Notebook: single and paired mutations in a nanobody against an Hpt domain

Target, Hpt domain-containing protein from the Vibrio harveyi group (possibly one domain of a longer protein): MDKSVFERSTGVAFGSDKGMFFRQLAIKSLQAFQDDARQNCFSNKVLAHRLKGIVSTCGADNAVNVCKKIELYDEIMNKHRTKVIFVRLAAQIICELKHNSEE
Binder, starting nanobody (VHH): QVQLVESGGGLVQAGGSLRLSCAASRSDVSLLFMGWYRQAPGKQRELVADITDRGSTNYADSVKGRFTIARDNAKNTAYLQMNSLKPEDTAVYYCNAIRLRNDFPELWGQGTQVTVSS

Predicted complex (target, then binder):
């Protein structure tokens, strides 16, 4: 995750009090996203679009790139496998948002 | 450190064919997506085709029916068969991949020139 993109997107430093508030909002959104992804109610395109929206503000460029590709494939990609990818992507970003180890 | 090595570009007459290859420098890594983007002079880079490690494919509308993408997972190599080439296909073609790793890193080749003469 790129902390400089986070800071440009939010206007606050990653480790600041306001930065922690935005990080907590993002974590809650990602957790809700994981719950939605585990339900079989949503298309790959809808889930990819949602996750892309959340992770774009967090500086998670790799996750944005994966979401863009899955969005183009939509139902061509297997929904069960794509669900696993979405849950893992979200989990990785949640871990990075909770953790202050990035340089 | 995984590099993408591209080959197969060149000059061809309209209506002709070319086959592009893209090989990862290591066979012991998993690539979720492999594919090609292209960029013509004065235009934005655009997706041409890509393919998942499970064989699902996606094509730009402008190349559907003319281009075919395939991959050999054992060699971590993708192939783009380009048939019925048109002058409008003239561009630098860039190999692209996304690794299946928790952070999903993106890889780019250096690009290969494809020129289609009238």
């Amino acid at each position: 995750m790129d902390k400089s993109v986070f800071e440009r997107s939010t206007g606050v430093a990653f480790g600041s009090d306001k930065g922690m508030f935005f990080r907590q909002l993002a974590i809650k959104s990602l957790q809700a996203f994981q719950d939605d992804a585990r339900q079989n109610c949503f298309s790959n395109k809808v889930l990819a679009h949602r996750l892309k929206g959340i992770v774009s503000t967090c500086g998670a460029d790799n996750a944005v790139n994966v979401c863009k590709k899955i969005e183009l494939y939509d139902e061509i990609m297997n929904k069960h496998r794509t669900k696993v990818i979405f849950v893992r992507l979200a989990a990785q970003i949640i871990c990075e948002l909770k953790h202050n180890s990035e340089e | 450190q995984v590099q993408l090595v591209e080959s197969g570009g060149g000059l061809v007459q309209a209506g002709g064919s070319l086959r592009l290859s893209c090989a990862a420098s290591r066979s012991d890594v998993s690539l979720l997506f492999m594919g090609w983007y292209r960029q013509a002079p004065g235009k934005q880079r655009e997706l041409v085709a890509d393919i998942t490690d499970r064989g699902s494919t996606n094509y730009a509308d402008s190349v559907k029916g003319r281009f075919t993408i395939a991959r050999d997972n054992a060699k971590n190599t993708a192939y783009l068969q380009m048939n019925s080439l048109k002058p409008e296909d003239t561009a630098v073609y860039y190999c692209n991949a996304i690794r299946l790793r928790n952070d999903f890193p993106e890889l780019w080749g250096q690009g290969t020139q494809v020129t289609v003469s009238s």

Nothing here was tested at the bench: structures and outcomes alike are computed by a structure prediction model. Residues are numbered sequentially along each chain as shown. Hpt domains relay phosphoryl groups in bacterial signalling.

The modelled site on the target is mostly helical. Its greasy part includes Val66, Ile70, Leu72, Tyr73, Ile85 and Leu89, with Ile76 and Met77 in a neighbouring loop. Lys69, Arg81 and Arg88 add positive charge, and Asn62, Asn65 and Gln92 are polar. In the starting binder, CDR1 places Phe33 against the target's Lys69, Tyr73 and Met77. CDR2 places Asp50 in a salt bridge with Lys69, and CDR3 sets Ile98 and Phe104 on the greasy helix faces. Each trial mutates the template, meaning the best design so far.

Trial 1. The mutation is D103L, in CDR3. In the template, the binder's Asp103 makes a backbone hydrogen bond to the target's Asn62. The D103L variant is predicted to be the stronger binder, and it becomes the template. Leu103 now packs on the target's Ile85, Arg88 and Leu89, and its backbone bonds to Gln92 instead. Phe33 loses Met77 and Tyr37 loses its hydrogen bond to Lys69, so the gain is not free. A likely reason is that a greasy side chain suits Ile85 and Leu89 better than a charged one.

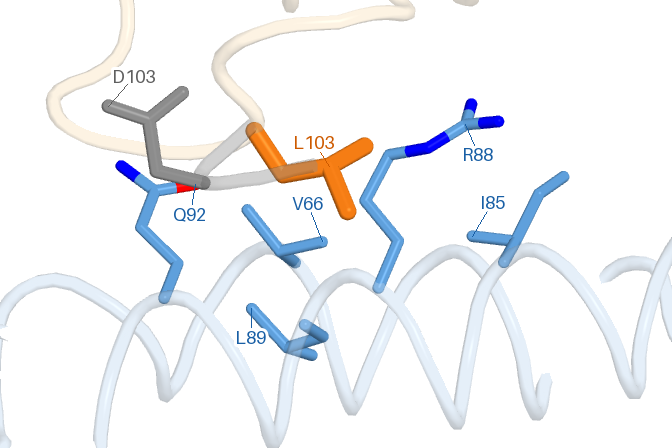
D103L, with the old side chain in gray, the new one in orange and target residues Val66, Ile85, Arg88, Leu89 and Gln92 in blue; the old binder is laid onto the new pose. These views use one predicted model apiece and draw its polar contacts as dashes; the text follows the consensus of the predictions, so the two can differ.

Trial 2. The mutations are S56F/F104L. Ser56, in CDR2, packs on the target's Tyr73 and Ile76. Phe104, in CDR3, packs on Asn62, Ala63, Leu89, Gln92, Ile93 and Glu96, and its backbone bonds to Gln92. Verdict for the S56F/F104L variant: a predicted equivalent binder, so the template stays. Phe56 keeps both of its predecessor's neighbours. Leu104 keeps the backbone bond but no longer packs on Gln92, Ile93 or Glu96. Leucine is smaller than phenylalanine but still greasy, which may be why the swap is tolerated; the pair hides any opposing effects.

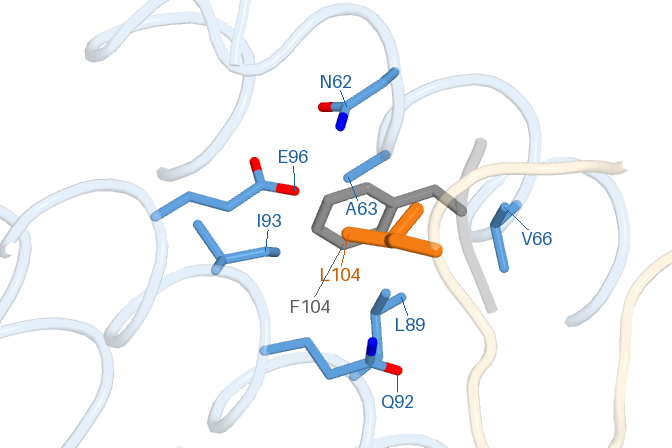
F104L, shown with target residues Asn62, Ala63, Val66, Leu89, Gln92, Ile93 and Glu96.

Trial 3. The mutations are R54D/R101G. Arg54, in CDR2, lies along the target's Arg81 despite their like charges. Arg101, in CDR3, only grazes Arg88. Owing to R54D/R101G, the complex is predicted to weaken, and the template stays. Asp54 finds no lasting partner on the target, Gly101 merely brushes Gln92, and the binder sits in a different pose. An acid near Arg81 looks sensible on charge alone, but here it forms no salt bridge. The contacts don't show which mutation is responsible.

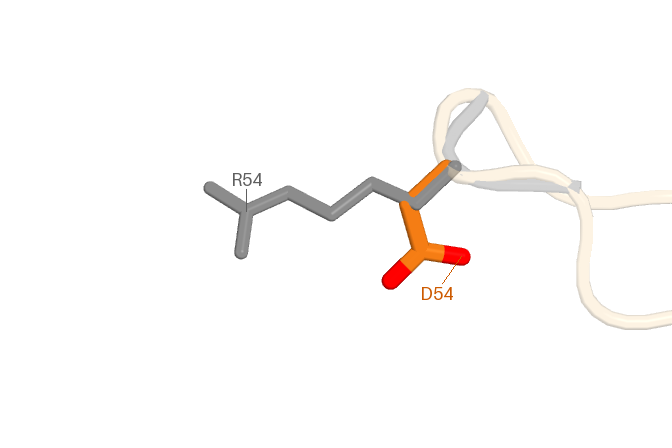
R54D, with the old binder laid onto the new pose; no target residue is close enough to be drawn.

Trial 4. The mutation is S56D, in CDR2. Ser56 packs on the target's Tyr73 and Ile76. Following S56D, the binder–target complex shows improved binding in the prediction, and the template now carries D103L and S56D. Asp56 still packs on Tyr73 but drops Ile76, which Asn58 picks up, while Tyr37 regains its hydrogen bond to Lys69. Asp56 forms no salt bridge, so any benefit of its negative charge is probably a general attraction to this positively charged surface.

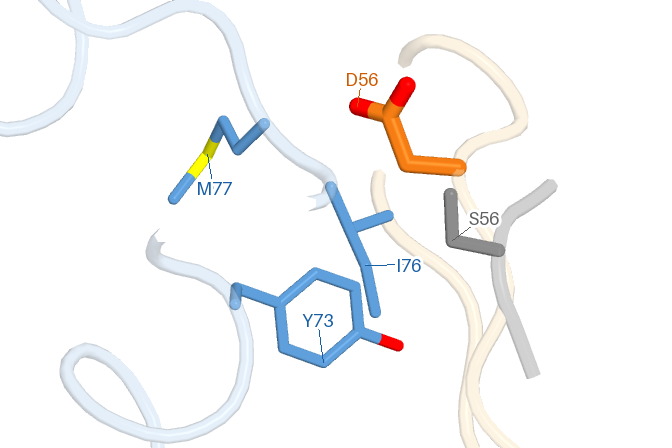
S56D, shown with target residues Tyr73, Ile76 and Met77.

Trial 5. The mutation is F104Q, in CDR3. Phe104 packs on the target's Asn62, Ala63, Leu89, Gln92, Ile93 and Glu96, with a backbone bond to Gln92. The F104Q variant is predicted to be by far the weaker binder, and the template stays. Gln104 holds no steady contact, the pose shifts, and Asn58 loses its backbone bond to Tyr73. The likely reason is polarity: glutamine cannot replace the greasy surface of phenylalanine, whereas leucine, tried alongside S56F, appears to do so.

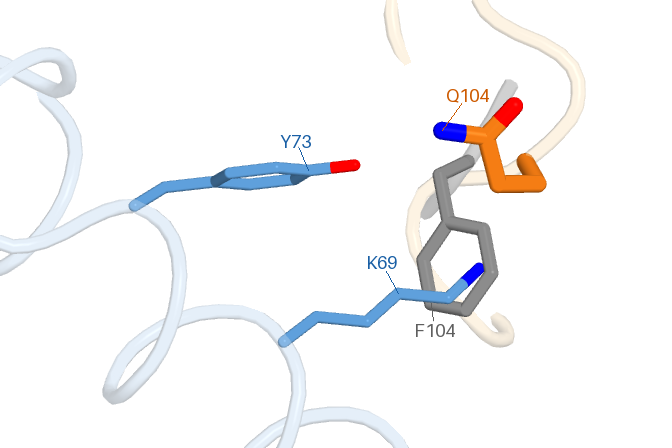
F104Q, with the old binder laid onto the new pose and target residues Lys69 and Tyr73 drawn.

Trial 6. The mutations are N58I/L103D; the second restores the starting residue. Asn58, in CDR2, packs on the target's Tyr73 and Ile76 and makes a backbone bond to Tyr73. Leu103 packs on Ile85, Arg88 and Leu89, with a backbone bond to Gln92. Verdict for the N58I/L103D variant: a predicted improved binder. The template now differs from the start by S56D and N58I. Ile58 packs on Leu72 and Tyr73, and Asp103 returns to its backbone bond with Asn62. Phe33 and Thr52 both pack on Met77. Greasy Ile58 probably suits Leu72, but the pair does not isolate its share.

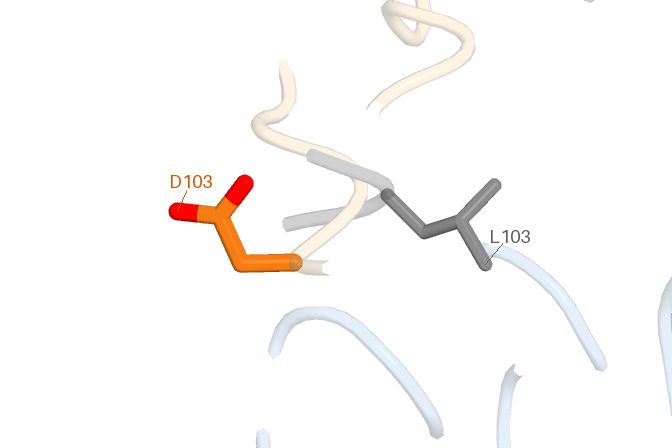
L103D, with the old binder laid onto the new pose; no target residue is close enough to be drawn.

Trial 7. The mutations are D50Q/R54Y, both in CDR2. Asp50 forms a salt bridge with the target's Lys69, packs on Lys69 and Tyr73, and bonds to Tyr73 through both side chain and backbone. Arg54 lies along Arg81. Owing to D50Q/R54Y, the complex is predicted to weaken greatly, and the template stays. Gln50 keeps hydrogen bonds to Lys69 and Tyr73, but the salt bridge is gone. Tyr54 packs on Asn78 and Arg81, and Ile98 loses Asn65 and Val66. Loss of the negative charge at position 50 is a plausible cause, though R54Y may contribute.

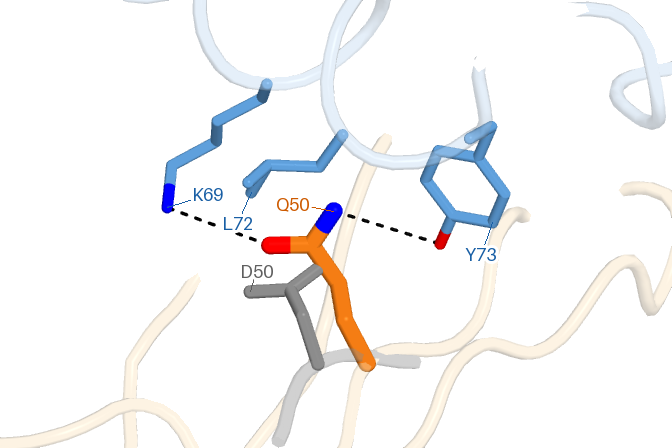
D50Q, shown with target residues Lys69, Leu72 and Tyr73.

Trial 8. The mutation is L100E, in CDR3. Leu100 only skims the target's Arg81 and Arg88. Following L100E, the binder–target complex shows unchanged binding in the prediction, and the template stays. Glu100 forms salt bridges with both arginines. The charges match well, yet no net gain appears; the cost of stripping water from charged groups may cancel it.

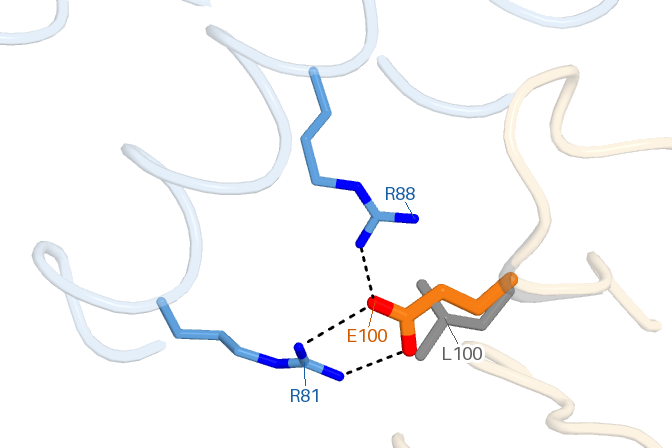
L100E, shown with target residues Arg81 and Arg88.

Trial 9. The mutation is F33S, in CDR1. Phe33 packs on the target's Lys69, Tyr73 and Met77. The F33S variant is predicted to be much the weaker binder, and the template stays. The model cannot place Ser33 reliably, so its contacts cannot be read. Serine is small and polar, and probably leaves unfilled the space that the aromatic ring occupied.

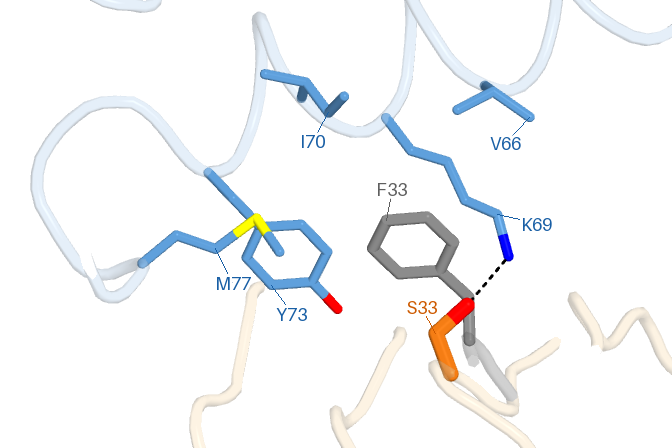
F33S, shown with target residues Val66, Lys69, Ile70, Tyr73 and Met77.

Trial 10. The mutation is E106T, in CDR3. Glu106 hydrogen-bonds to the target's Asn65 and packs on it. Verdict for the E106T variant: a predicted equivalent binder, and the template stays. Thr106 keeps the hydrogen bond but not the packing. Asn65 is uncharged, so a full negative charge is probably not needed opposite it.

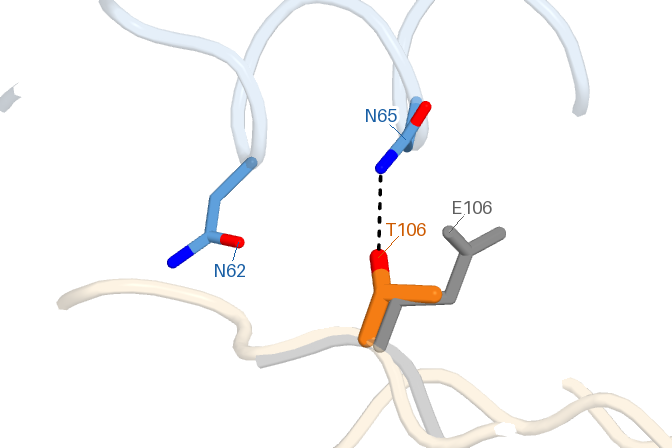
E106T, shown with target residues Asn62 and Asn65.

Trial 11. The mutation is D50T, in CDR2. Asp50 has the same salt bridge to the target's Lys69 and the same bonds to Tyr73 as before trial 7. Owing to D50T, the complex is predicted to weaken severely, and the template stays. No trustworthy position emerges for Thr50. Threonine can hydrogen-bond but carries no charge to pair with Lys69, which is the likely reason.

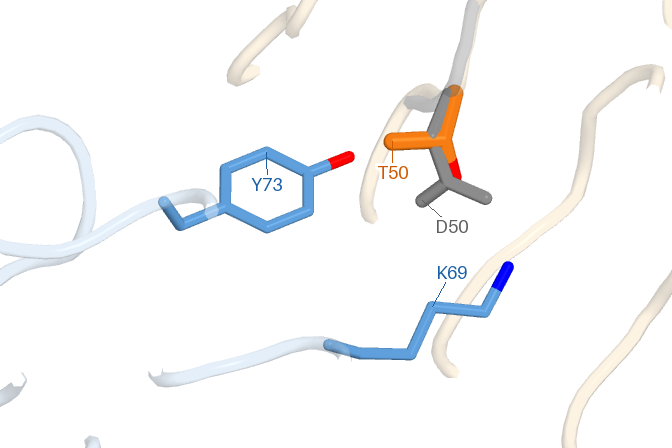
D50T, with the variant laid onto the earlier design's pose and target residues Lys69 and Tyr73 drawn.

Trial 12. The mutation is I58D, in CDR2. Ile58 packs on the target's Leu72 and Tyr73. Following I58D, the binder–target complex shows badly impaired binding in the prediction, and the template stays. Asp58 ends up against His80 in a different pose. A charged side chain is probably a poor match for the greasy surface at Leu72.

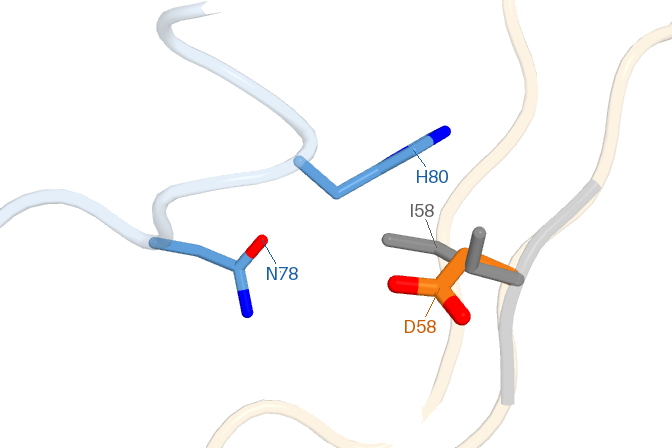
I58D, with the old binder laid onto the new pose and target residues Asn78 and His80 drawn.

Trial 13. The mutation is L100M, in CDR3. Leu100 makes only glancing contact with the target's Arg81 and Arg88. The L100M variant is predicted to be neither stronger nor weaker, and the template stays. Met100 touches the same two arginines just as lightly. The two side chains are similar in size and greasiness, so little change is unsurprising.

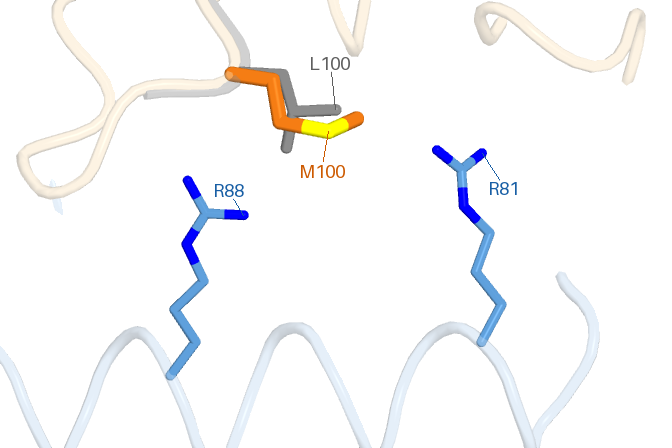
L100M, shown with target residues Arg81 and Arg88.

Trial 14. The mutation is E106L, in CDR3. Glu106 bonds to and packs on the target's Asn65. Verdict for the E106L variant: a predicted equivalent binder, and the template stays. Leu106 packs on Asn65 without the hydrogen bond, while the binder's Leu47 gains contact with Leu72. That added greasy contact may offset the lost bond.

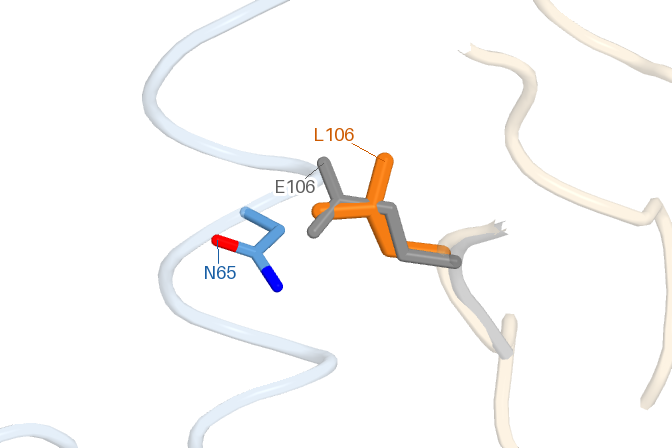
E106L, shown with target residue Asn65.

Trial 15. The mutation is D103V, in CDR3. Asp103 makes a backbone bond to the target's Asn62. Owing to D103V, the complex is predicted to weaken, and the template stays. Val103 packs on Leu89 and its backbone bonds to Gln92, much as Leu103 did in trial 1. This time Thr52 loses its backbone bond to Tyr73 and its packing on Met77, and Ile98 loses Asn65. Those losses may outweigh the new contact.

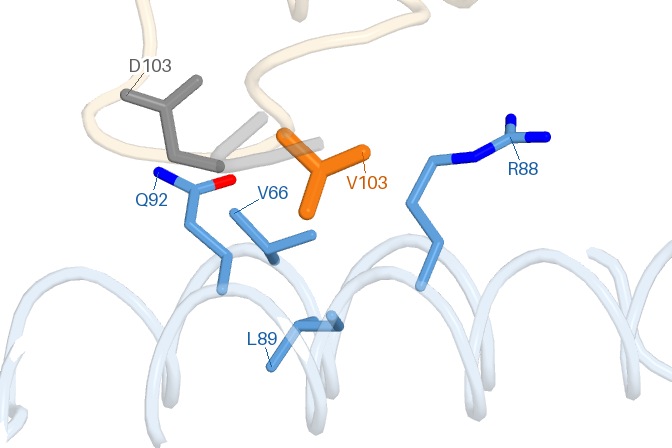
D103V, with the old binder laid onto the new pose and target residues Val66, Arg88, Leu89 and Gln92 drawn.

Trial 16. The mutation is D50L, in CDR2. Asp50 pairs with the target's Lys69 and bonds to Tyr73. Following D50L, the binder–target complex shows severely impaired binding in the prediction, and the template stays. Leu50 only grazes Lys69, the pose shifts, and Phe33 loses Tyr73 and Met77. Leucine can neither pair with a lysine's charge nor hydrogen-bond through its side chain, which probably explains the drop.

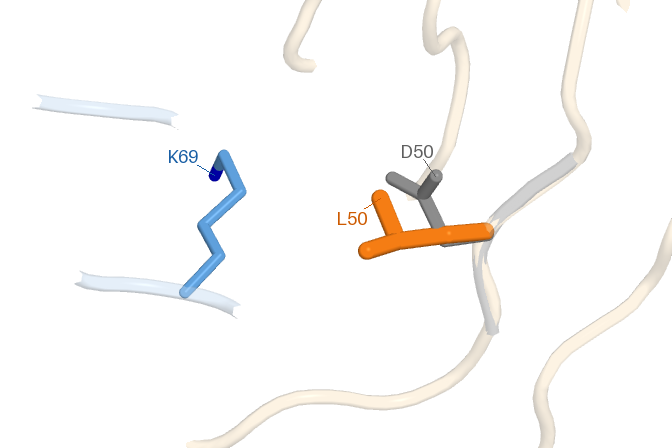
D50L, with the old binder laid onto the new pose and target residue Lys69 drawn.

Trial 17. The mutations are L32D/D53S. Leu32, in CDR1, packs on the target's Ile85, and Asp53, in CDR2, forms a salt bridge with Arg81. The L32D/D53S variant is predicted to be neither stronger nor weaker, and the template stays. Neither new residue holds a steady contact. Leu100 now packs on Ile85, and Asn102 packs on Ala60 and makes a backbone bond to Asn62. These CDR3 contacts may make up for what is lost.

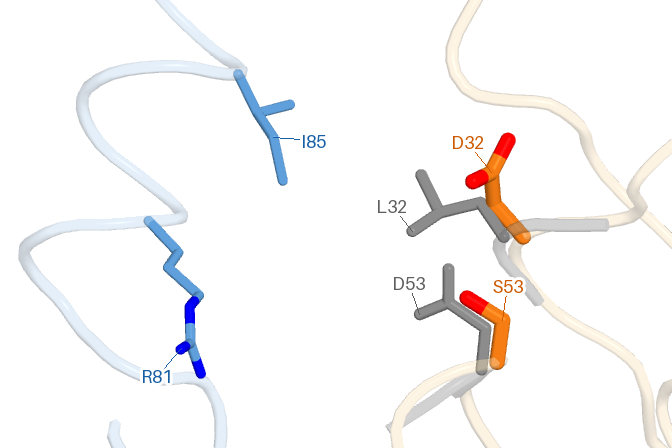
L32D/D53S, shown with target residues Arg81 and Ile85.

The best design is therefore the template from trial 6, the start plus S56D/N58I. It is predicted to bind far more strongly than the starting nanobody.

Final binder: QVQLVESGGGLVQAGGSLRLSCAASRSDVSLLFMGWYRQAPGKQRELVADITDRGDTIYADSVKGRFTIARDNAKNTAYLQMNSLKPEDTAVYYCNAIRLRNDFPELWGQGTQVTVSS

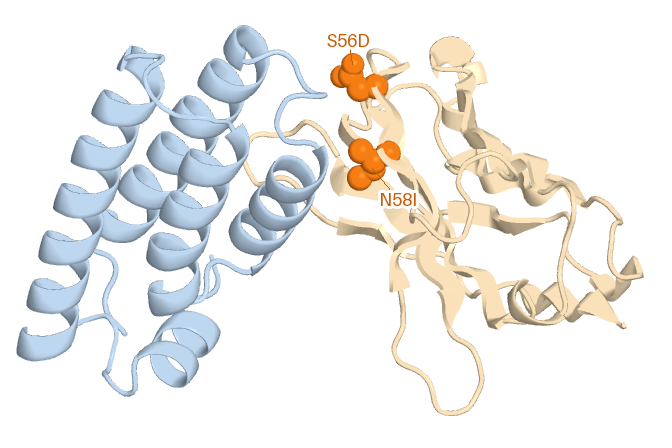
The whole final complex, with the target in pale blue, the binder in pale orange and the side chains that differ from the start as orange spheres.

What this target wants from a binder, as far as the predictions favor anything, is a negative charge set among greasy contacts. Position 50 calls for aspartate, facing Lys69 and Tyr73: threonine and leucine each cost a great deal, as did glutamine alongside R54Y. Position 33 favors a large aromatic on Lys69, Tyr73 and Met77; serine fails there. Position 104 needs a greasy side chain, with leucine apparently tolerated and glutamine not.

At position 58, isoleucine against Leu72 and Tyr73 looks favorable, though it arrived with L103D; aspartate there is best avoided. Aspartate at 56 helps on its own, without a direct salt bridge to explain it. Position 103 depends on context: leucine helped the starting design, while valine hurt the later one. Positions 100 and 106 accept varied side chains, so they offer little leverage. Leu32 and Asp53 can be replaced together without predicted loss, while changing Arg54 and Arg101 to aspartate and glycine is best avoided as a pair.